# An antibody Fv against an FMN reductase-like protein

The starting design was an antibody Fv that sat across a helix and a neighboring strand of its target, an NADPH-dependent FMN reductase-like domain-containing protein from Actinomycetes. Nothing here was measured: structures and binding effects alike were computed.

Target sequence: MKIGVITGTTRPGNVGSFVGKWVAETLADRTDVTIVPVAVADFDLDLLNEPTHPGAANGNYENPKTQKWAAEIAQLDGFLFITPEYNAAPPAAFKNAFDLLFAEWTEKPVGFVGYSYHGAENAIKHWRDIVAIVKMKAVDSQVMLNLGTETVVDGKFQAAEGQAENLNKLLDEVISQLS

Starting design: VH: QVQLQESGPGLVAPSQSLSITCTVSGFSLTKAYVNWVRQPPGKGLEWLGMINPKGRTEYNSALKSRLSISKDNSKSQVFLKMNSLHTDDTARYYCARELSVRFAYWGQGTTVTVSS VL: DIVLTQSPASLSASVGETVTITCRASGNIGINLAWYQQKQGKSPQLLVYYADTLADGVPSRFSGSGSGTQYSLKINSLQPDDFGSYYCQHNTLKATFGGGTKLEIK

Here is the predicted structure of the unmutated complex.
């Protein structure tokens, strides 16, 4: 079983890449799943402009970048979305990457790791509504990282005490939803 | 302690089939990814294939038609089979346990020589 | 399929020197790159994964770097035990190894 740790921000020097790395490293010694870091920025995705709506495409896309993205997501069995909060909502680049696909998400479990000065609580609320449309299985727990007390030090994200345990519990919930 | 140990025939004739057994301990095959890698004498590492916890396999595209990987969870054994051997298949064969995108534990390897 | 190209194929260096080995991927693989050391007659051993994360027990004089398509393994202050072969590896769907770099004592 492969769990994608998805980071969706694209601006240089963003905290999301350090948070994503911390999530992947914290979970890397798990023996029950394979943890696969996936950065949206690596795919250089175009804005959705396909003539066929993704919900009707059934995995058949015309854009080669979308085809590579779809192949990556199709191989994953579950997800951790690593999300900031931009203007009380999900970041545009991550939302676009999500919007490009449909069937590749369907019936797969997802957990959320939010990071902001209040753990991206509002962005996660929106994500739960968004992923429900494509019938993903959002787990009840979430990890909320407070950038006021949890920061990047010497090139590494320093989570507060107890957050590694919270993250492992979040992953346990995602794994429990795998078919 | 996580351990993997390969056991193979040593010498095999061309056109015959190769069978190698990887015996594991310290972990359950129902929760592990196991990979096969070979190394011809004096050459680099070549990935052969993988079997996942549920028994799904992936193979090196160039060798796929000749390879079969299977396992017996109750015996803690993973099996590599390769058909239609050539002398170019002479190599040291390894099994390795995968953790998240890395081969963290390797067996000692077993040498197979394909010769008449 | 991803192809990994290592450079150089061989390298001679003295104890105490710093060396760098490179690996180039044929497509963007993000941070999904590992490095292995293989001493003569021994099995490969993991050094680095996720491009720059040191495996347990690996000395801090080893460091990995890179993302996307370009990666490096740096060895500071070479020790006698560091001589051998080094391989980069990518493994998310199918695994592939670079061609290897042989590091020899000068």
């Amino acid at each position: 079983m492969k769990i994608g740790v998805i980071t969706g921000t694209t601006r240089p020097g963003n905290v999301g890449s350090f948070v994503g790395k911390w999530v992947a490293e914290t979970l890397a010694d798990r023996t029950d799943v394979t943890i696969v870091p996936v950065a949206v920025a690596d795919f250089d995705l175009d804005l959705l402009n396909e003539p066929t709506h993704p919900g009707a495409a059934n995995g058949n896309y015309e854009n080669p970048k979308t085809q590579k993205w779809a192949a990556e997501i199709a191989q994953l069995d579950g997800f951790l979305f690593i999300t900031p909060e931009y203007n009380a909502a999900p970041p545009a680049a991550f939302k676009n990457a999500f919007d490009l696909l449909f069937a590749e998400w369907t019936e797969k479990p997802v957990g959320f790791v939010g990071y902001s000065y209040h753990g991206a609580e509002n962005a996660i609320k929106h994500w739960r509504d968004i992923v429900a449309i494509v019938k993903m299985k959002a787990v009840d727990s979430q990890v909320m990282l407070n950038l006021g007390t949890e920061t990047v030090v010497d090139g590494k994200f320093q989570a507060a005490e107890g957050q590694a345990e919270n993250l492992n519990k979040l992953l346990d919930e995602v794994i429990s939803q795998l078919s | 302690q996580v351990q993997l140990q390969e056991s193979g025939p040593g010498l095999v004739a061309p056109s015959q089939s190769l069978s190698i057994t990887c015996t594991v301990s310290g972990f359950s095959l129902t929760k592990a990814y196991v990979n096969w890698v070979r190394q011809p004498p004096g050459k680099g590492l070549e990935w052969l294939g993988m079997i996942n916890p549920k028994g799904r396999t992936e193979y090196n595209s160039a060798l796929k038609s000749r390879l079969s990987i299977s396992k017996d969870n109750s015996k803690s054994q993973v099996f590599l089979k390769m058909n239609s051997l050539h002398t170019d298949d002479t190599a040291r064969y390894y099994c390795a346990r995968e953790l998240s995108v890395r081969f963290a534990y390797w067996g000692q390897g077993t040498t197979v020589t394909v010769s008449s | 399929d991803i192809v990994l190209t290592q450079s150089p194929a061989s390298l001679s260096a003295s104890v105490g020197e710093t060396v760098t080995i490179t690996c180039r991927a044929s497509g963007n693989i993000g941070i999904n790159l590992a490095w292995y050391q293989q001493k003569q007659g021994k099995s490969p051993q993991l050094l680095v994964y996720y491009a720059d994360t040191l495996a347990d027990g690996v000395p801090s004089r080893f460091s990995g770097s890179g993302s996307g398509t370009q990666y490096s393994l740096k060895i500071n202050s070479l020790q006698p035990d560091d001589f051998g072969s080094y391989y980069c590896q990518h493994n998310t769907l199918k695994a592939t190894f670079g061609g290897g770099t042989k590091l020899e004592i000068k």

Residues are numbered sequentially along each chain. Heavy-chain S100 and light-chain Y50 hydrogen-bonded to the backbone of I35 in the target's strand. Along the target's helix, light-chain D52 formed a salt bridge with K21, light-chain T53 met E25, and heavy-chain R102 reached A28 and the adjoining D29.

## The strand and its neighboring loop

The first mutant, L to G at heavy-chain position 99, was predicted to be strongly unfavorable for binding. This CDR-H3 leucine had rested against the target's T31, and the mutant could not be placed reliably. Glycine probably both removed that packing and loosened the loop.

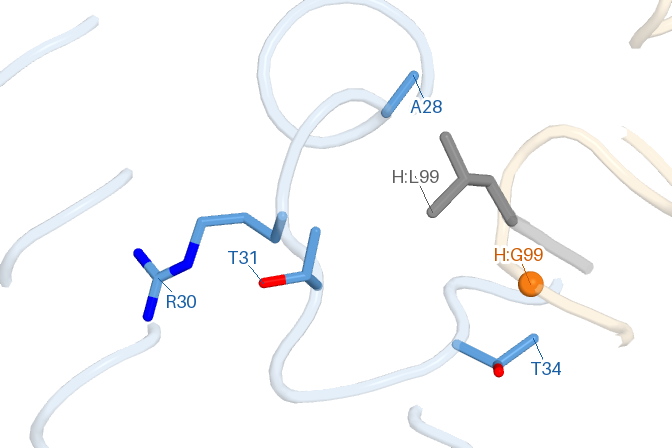
L to G at heavy-chain position 99, with the old side chain gray, the new residue orange, and target A28, R30, T31 and T34 blue. Only one of the repeated predictions is pictured each time, with dashes for its possible hydrogen bonds; the text counts only contacts that most of the models share.

The mutant with V to L at heavy-chain position 101 lost predicted affinity. Valine had only grazed the target's T34, I35 and V36. The leucine version yielded no dependable pose, leaving the loss unexplained.

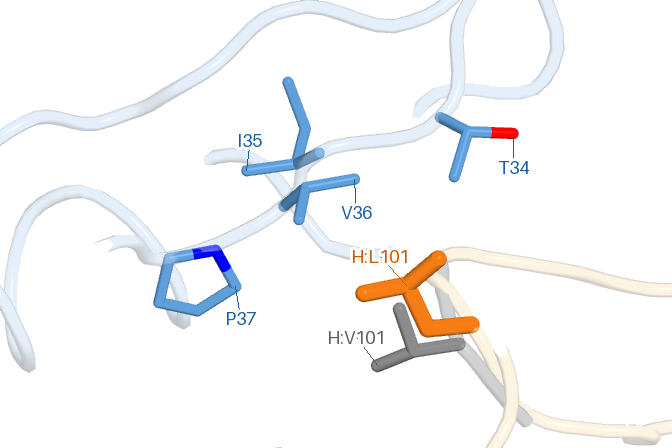
V to L at heavy-chain position 101, overlaid on the earlier pose beside target T34 to P37.

In terms of predicted binding, N to Y at light-chain position 32 made the Fv far inferior to the best design so far, still the starting one. Asparagine had hydrogen-bonded to the backbone of target P37. No clear binding mode emerged with tyrosine, whose ring may have been too bulky.

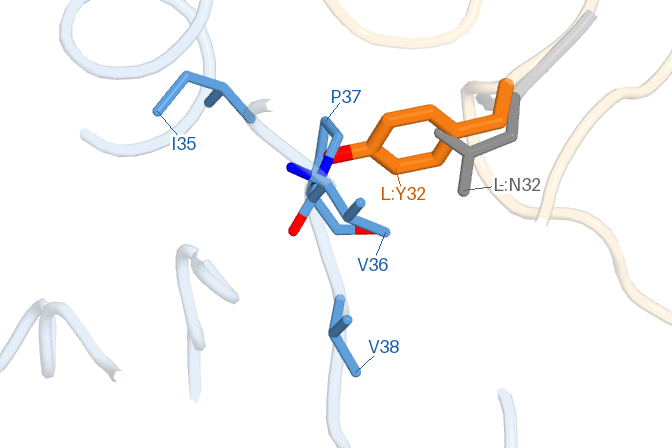
N to Y at light-chain position 32, overlaid on the earlier pose beside target I35 to V38.

## The light chain along the helix

With N to G at light-chain position 28 and Y to R at light-chain position 50, modeled binding weakened sharply. The asparagine had bonded to the backbone of target D42, while the tyrosine lay against target A24 and P37 and bonded to I35. The mutant's placement was uncertain, and either edit could have been responsible.

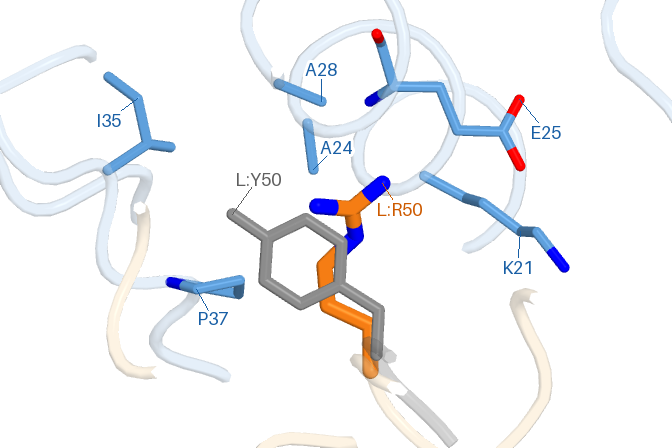
Y to R at light-chain position 50, near target K21, A24, I35 and P37.

When T to N at light-chain position 53 was modeled, the complex was destabilized. Threonine had packed against target E25 and hydrogen-bonded to it. Asparagine gave no trustworthy pose; perhaps its longer amide met the carboxylate less neatly than a hydroxyl.

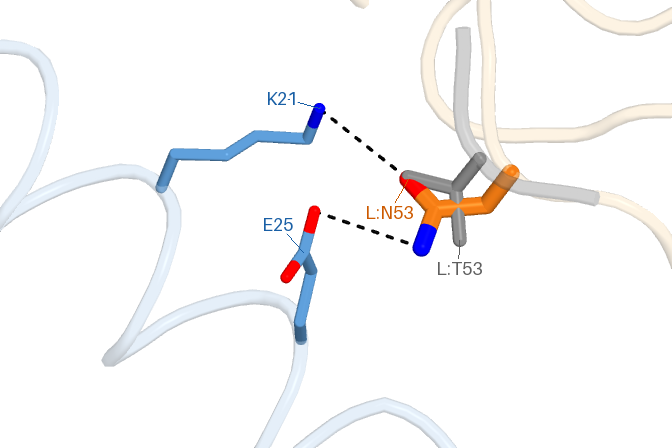
T to N at light-chain position 53, near target K21 and E25.

As a result of N to D at heavy-chain position 52 and T to S at light-chain position 53, predicted affinity was gained. Serine kept the hydrogen bond to target E25 without threonine's packing, suggesting that the hydroxyl was the useful part. Heavy-chain position 52 had no consistent target contact before or after. The contacts did not explain the gain, and neither edit could be credited alone. Both were carried forward.

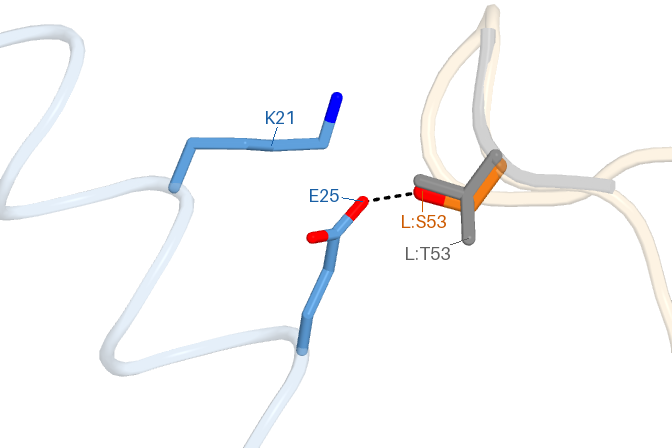
T to S at light-chain position 53, near target K21 and E25.

## The strand from T34 to P37

On this new background, V to L at heavy-chain position 101 was computed to be favorable for binding, and it was kept. Where valine had skimmed the strand, leucine packed against target T34 and V36, plausibly through its longer nonpolar reach. The same edit had lost earlier, so its value apparently depended on the rest of the design.

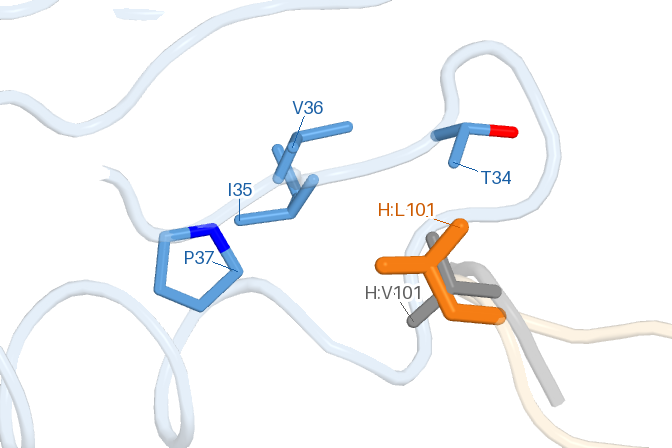
V to L at heavy-chain position 101, beside target T34 to P37.

The mutant combining L to Q at heavy-chain position 101 with G to Y at light-chain position 30 lost a great deal of predicted affinity. Glutamine only brushed the strand where leucine had packed, while tyrosine leaned on target D42, which glycine had scarcely reached. The lost nonpolar packing may have outweighed the new contact, though the edits were not separated.

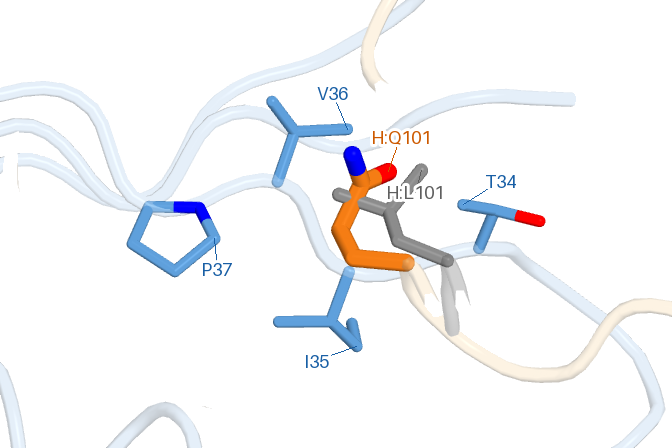
L to Q at heavy-chain position 101, beside target T34 to P37.

For binding the target, L to W at heavy-chain position 101 plus Y to D at light-chain position 50 was expected to be far inferior to the best design so far. Both original residues had packed against the strand, and no convincing pose remained. Tryptophan may have crowded it, or aspartate may have put a charge against the target's nonpolar A24 and P37.

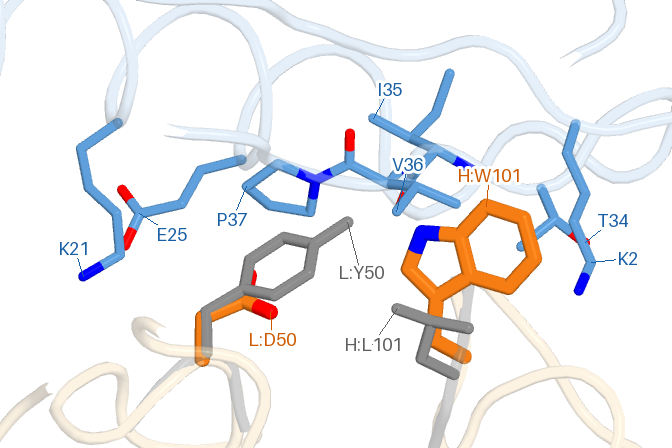
L to W at heavy-chain position 101 and Y to D at light-chain position 50, overlaid on the earlier pose near target K21, E25 and T34 to P37.

With S to P at heavy-chain position 100, predicted binding weakened greatly. Serine had been hydrogen-bonding to the backbones of target A28 and I35, and the mutant had no well-defined placement. Proline cannot donate hydrogen bonds and may also have distorted the loop.

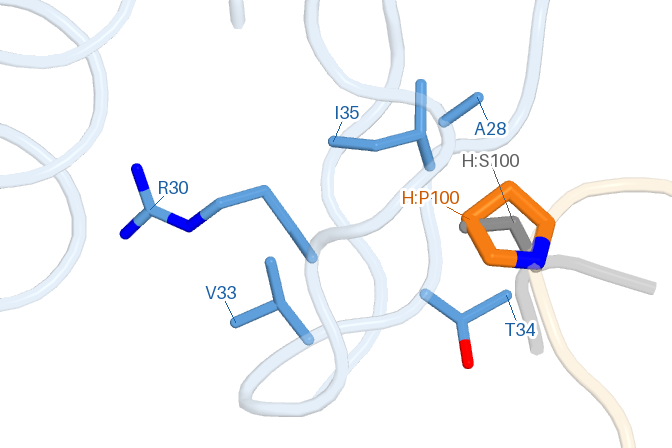
S to P at heavy-chain position 100, near target A28, V33 and I35.

When N to W at light-chain position 32 was modeled, the complex was severely destabilized. Asparagine's bond to the backbone of target P37 gave way to an unresolved pose. As with tyrosine, a large ring probably lacked room.

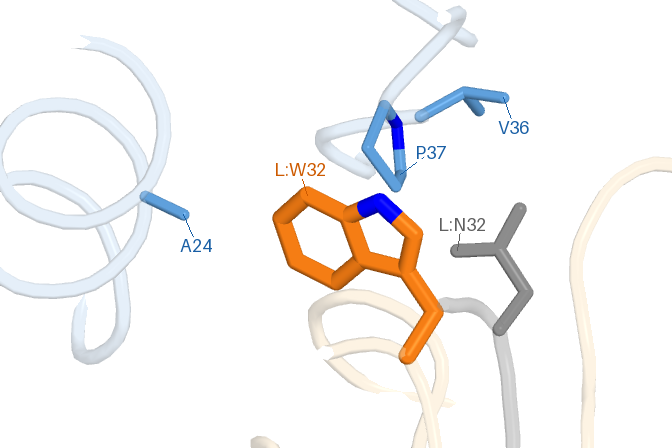
N to W at light-chain position 32, near target A24, V36 and P37.

As a result of E to Q at heavy-chain position 98, predicted affinity rose substantially, and the edit was carried forward. Glutamate had made no lasting target contact, and glutamine only grazed target T34. Elsewhere, light-chain Y50 gained packing against target E25, while hydrogen bonds from heavy-chain S100 to target A28 and light-chain N32 to target P37 disappeared. These shifts hardly explained so large a gain. Removing a negative charge may have eased repulsion from the target's acidic residues or helped CDR-H3 settle.

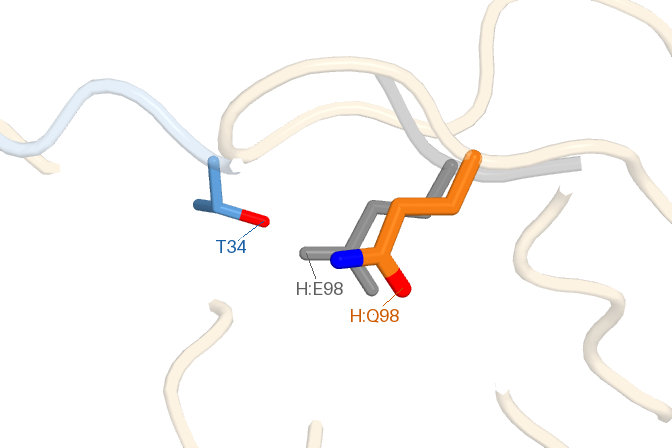
E to Q at heavy-chain position 98, near target T34.

## The helix and the target's N-terminus

On its own, Y to R at light-chain position 50 was predicted to be highly unfavorable. Tyrosine had packed against target K21, A24, E25, A28 and P37, bonding to the I35 backbone and, through its own backbone, to K21. The mutant found no reliable pose, suggesting that a flexible, charged side chain could not replace a ring spanning helix and strand.

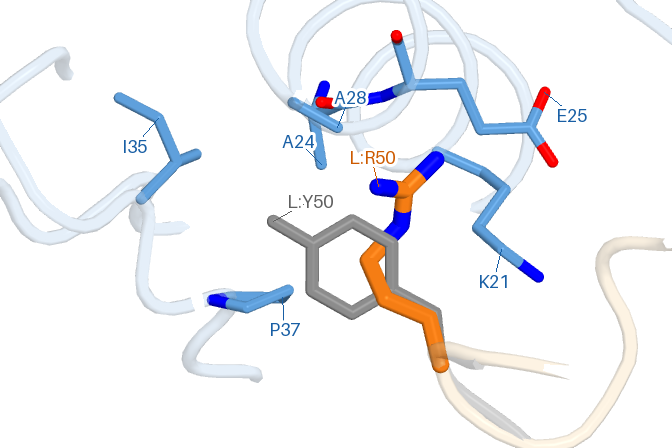
Y to R at light-chain position 50, overlaid on the earlier pose near target K21, A24, E25, A28, I35 and P37.

The mutant with Y to F at light-chain position 50 and S to I at light-chain position 53 lost modeled affinity. Phenylalanine retained only the packing against target A24 and P37. Isoleucine lay against target K21 and E25 but lacked serine's hydrogen bond. Heavy-chain S100 also lost its packing on target A28, although light-chain D52 no longer sat near the like-charged target E25. Either missing hydroxyl could have mattered.

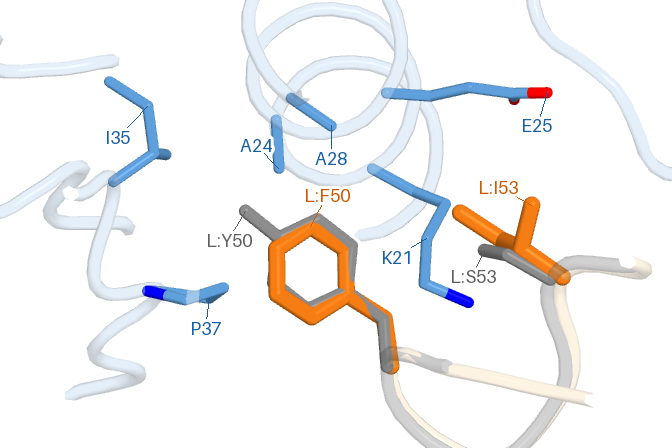
Y to F at light-chain position 50 and S to I at light-chain position 53, near target K21, A24, E25, I35 and P37.

In predicted binding, R to V at heavy-chain position 102 left the Fv far behind the best design so far. Arginine had formed a salt bridge with target D29 and bonded to the backbone of target A28. Valine's side chain can do neither, a likely reason the mutant could not be positioned with confidence.

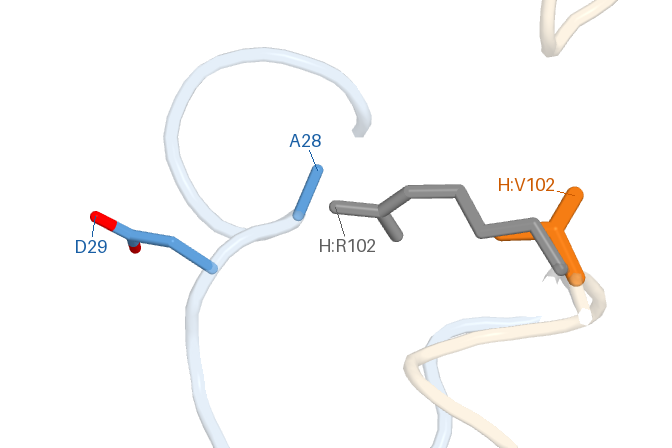
R to V at heavy-chain position 102, near target A28 and D29.

With K to N at heavy-chain position 54, computed binding weakened markedly. Lysine had only brushed target M1, and the mutant's pose was unclear. So faint a contact did not explain the loss, though the positive charge may have helped.

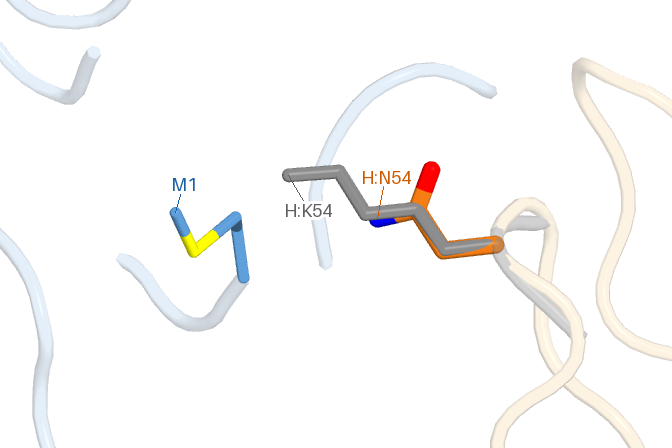
K to N at heavy-chain position 54, overlaid on the earlier pose near target M1.

## The whole interface

The best design overall carried N to D at heavy-chain position 52, E to Q at 98 and V to L at 101, plus T to S at light-chain position 53. It was predicted to bind far better than the start, with a confidently modeled interface.

Final design: VH: QVQLQESGPGLVAPSQSLSITCTVSGFSLTKAYVNWVRQPPGKGLEWLGMIDPKGRTEYNSALKSRLSISKDNSKSQVFLKMNSLHTDDTARYYCARQLSLRFAYWGQGTTVTVSS VL: DIVLTQSPASLSASVGETVTITCRASGNIGINLAWYQQKQGKSPQLLVYYADSLADGVPSRFSGSGSGTQYSLKINSLQPDDFGSYYCQHNTLKATFGGGTKLEIK

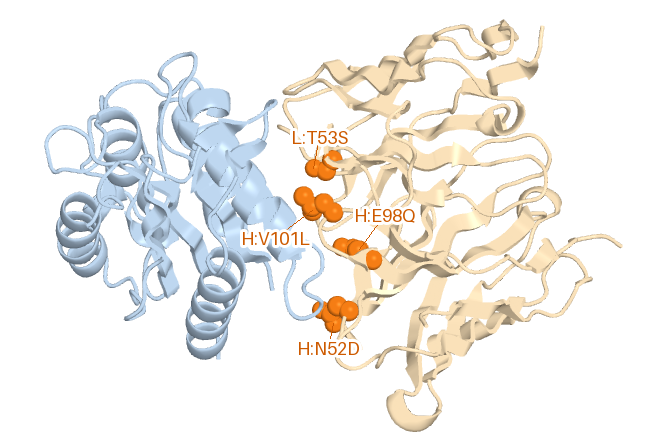
The final complex, with the target pale blue, the binder pale orange and side chains that differ from the start as orange spheres.

The predictions favored a binder that held helix and strand together. Light-chain Y50 spanned both, heavy-chain S100 bonded to the strand's backbone, and heavy-chain R102 paired with target D29. Around them, the preferred designs had a small hydroxyl at light-chain position 53 facing target E25, leucine at heavy-chain position 99 against target T31 and, depending on background, leucine at heavy-chain position 101 against target T34 and V36. Neutral glutamine at heavy-chain position 98 and lysine at 54 were also favored despite little contact. The predictions argued against large aromatics at light-chain position 32, charged replacements for light-chain Y50, and, in the heavy chain, glycine at 99, proline at 100 or giving up the arginine at 102.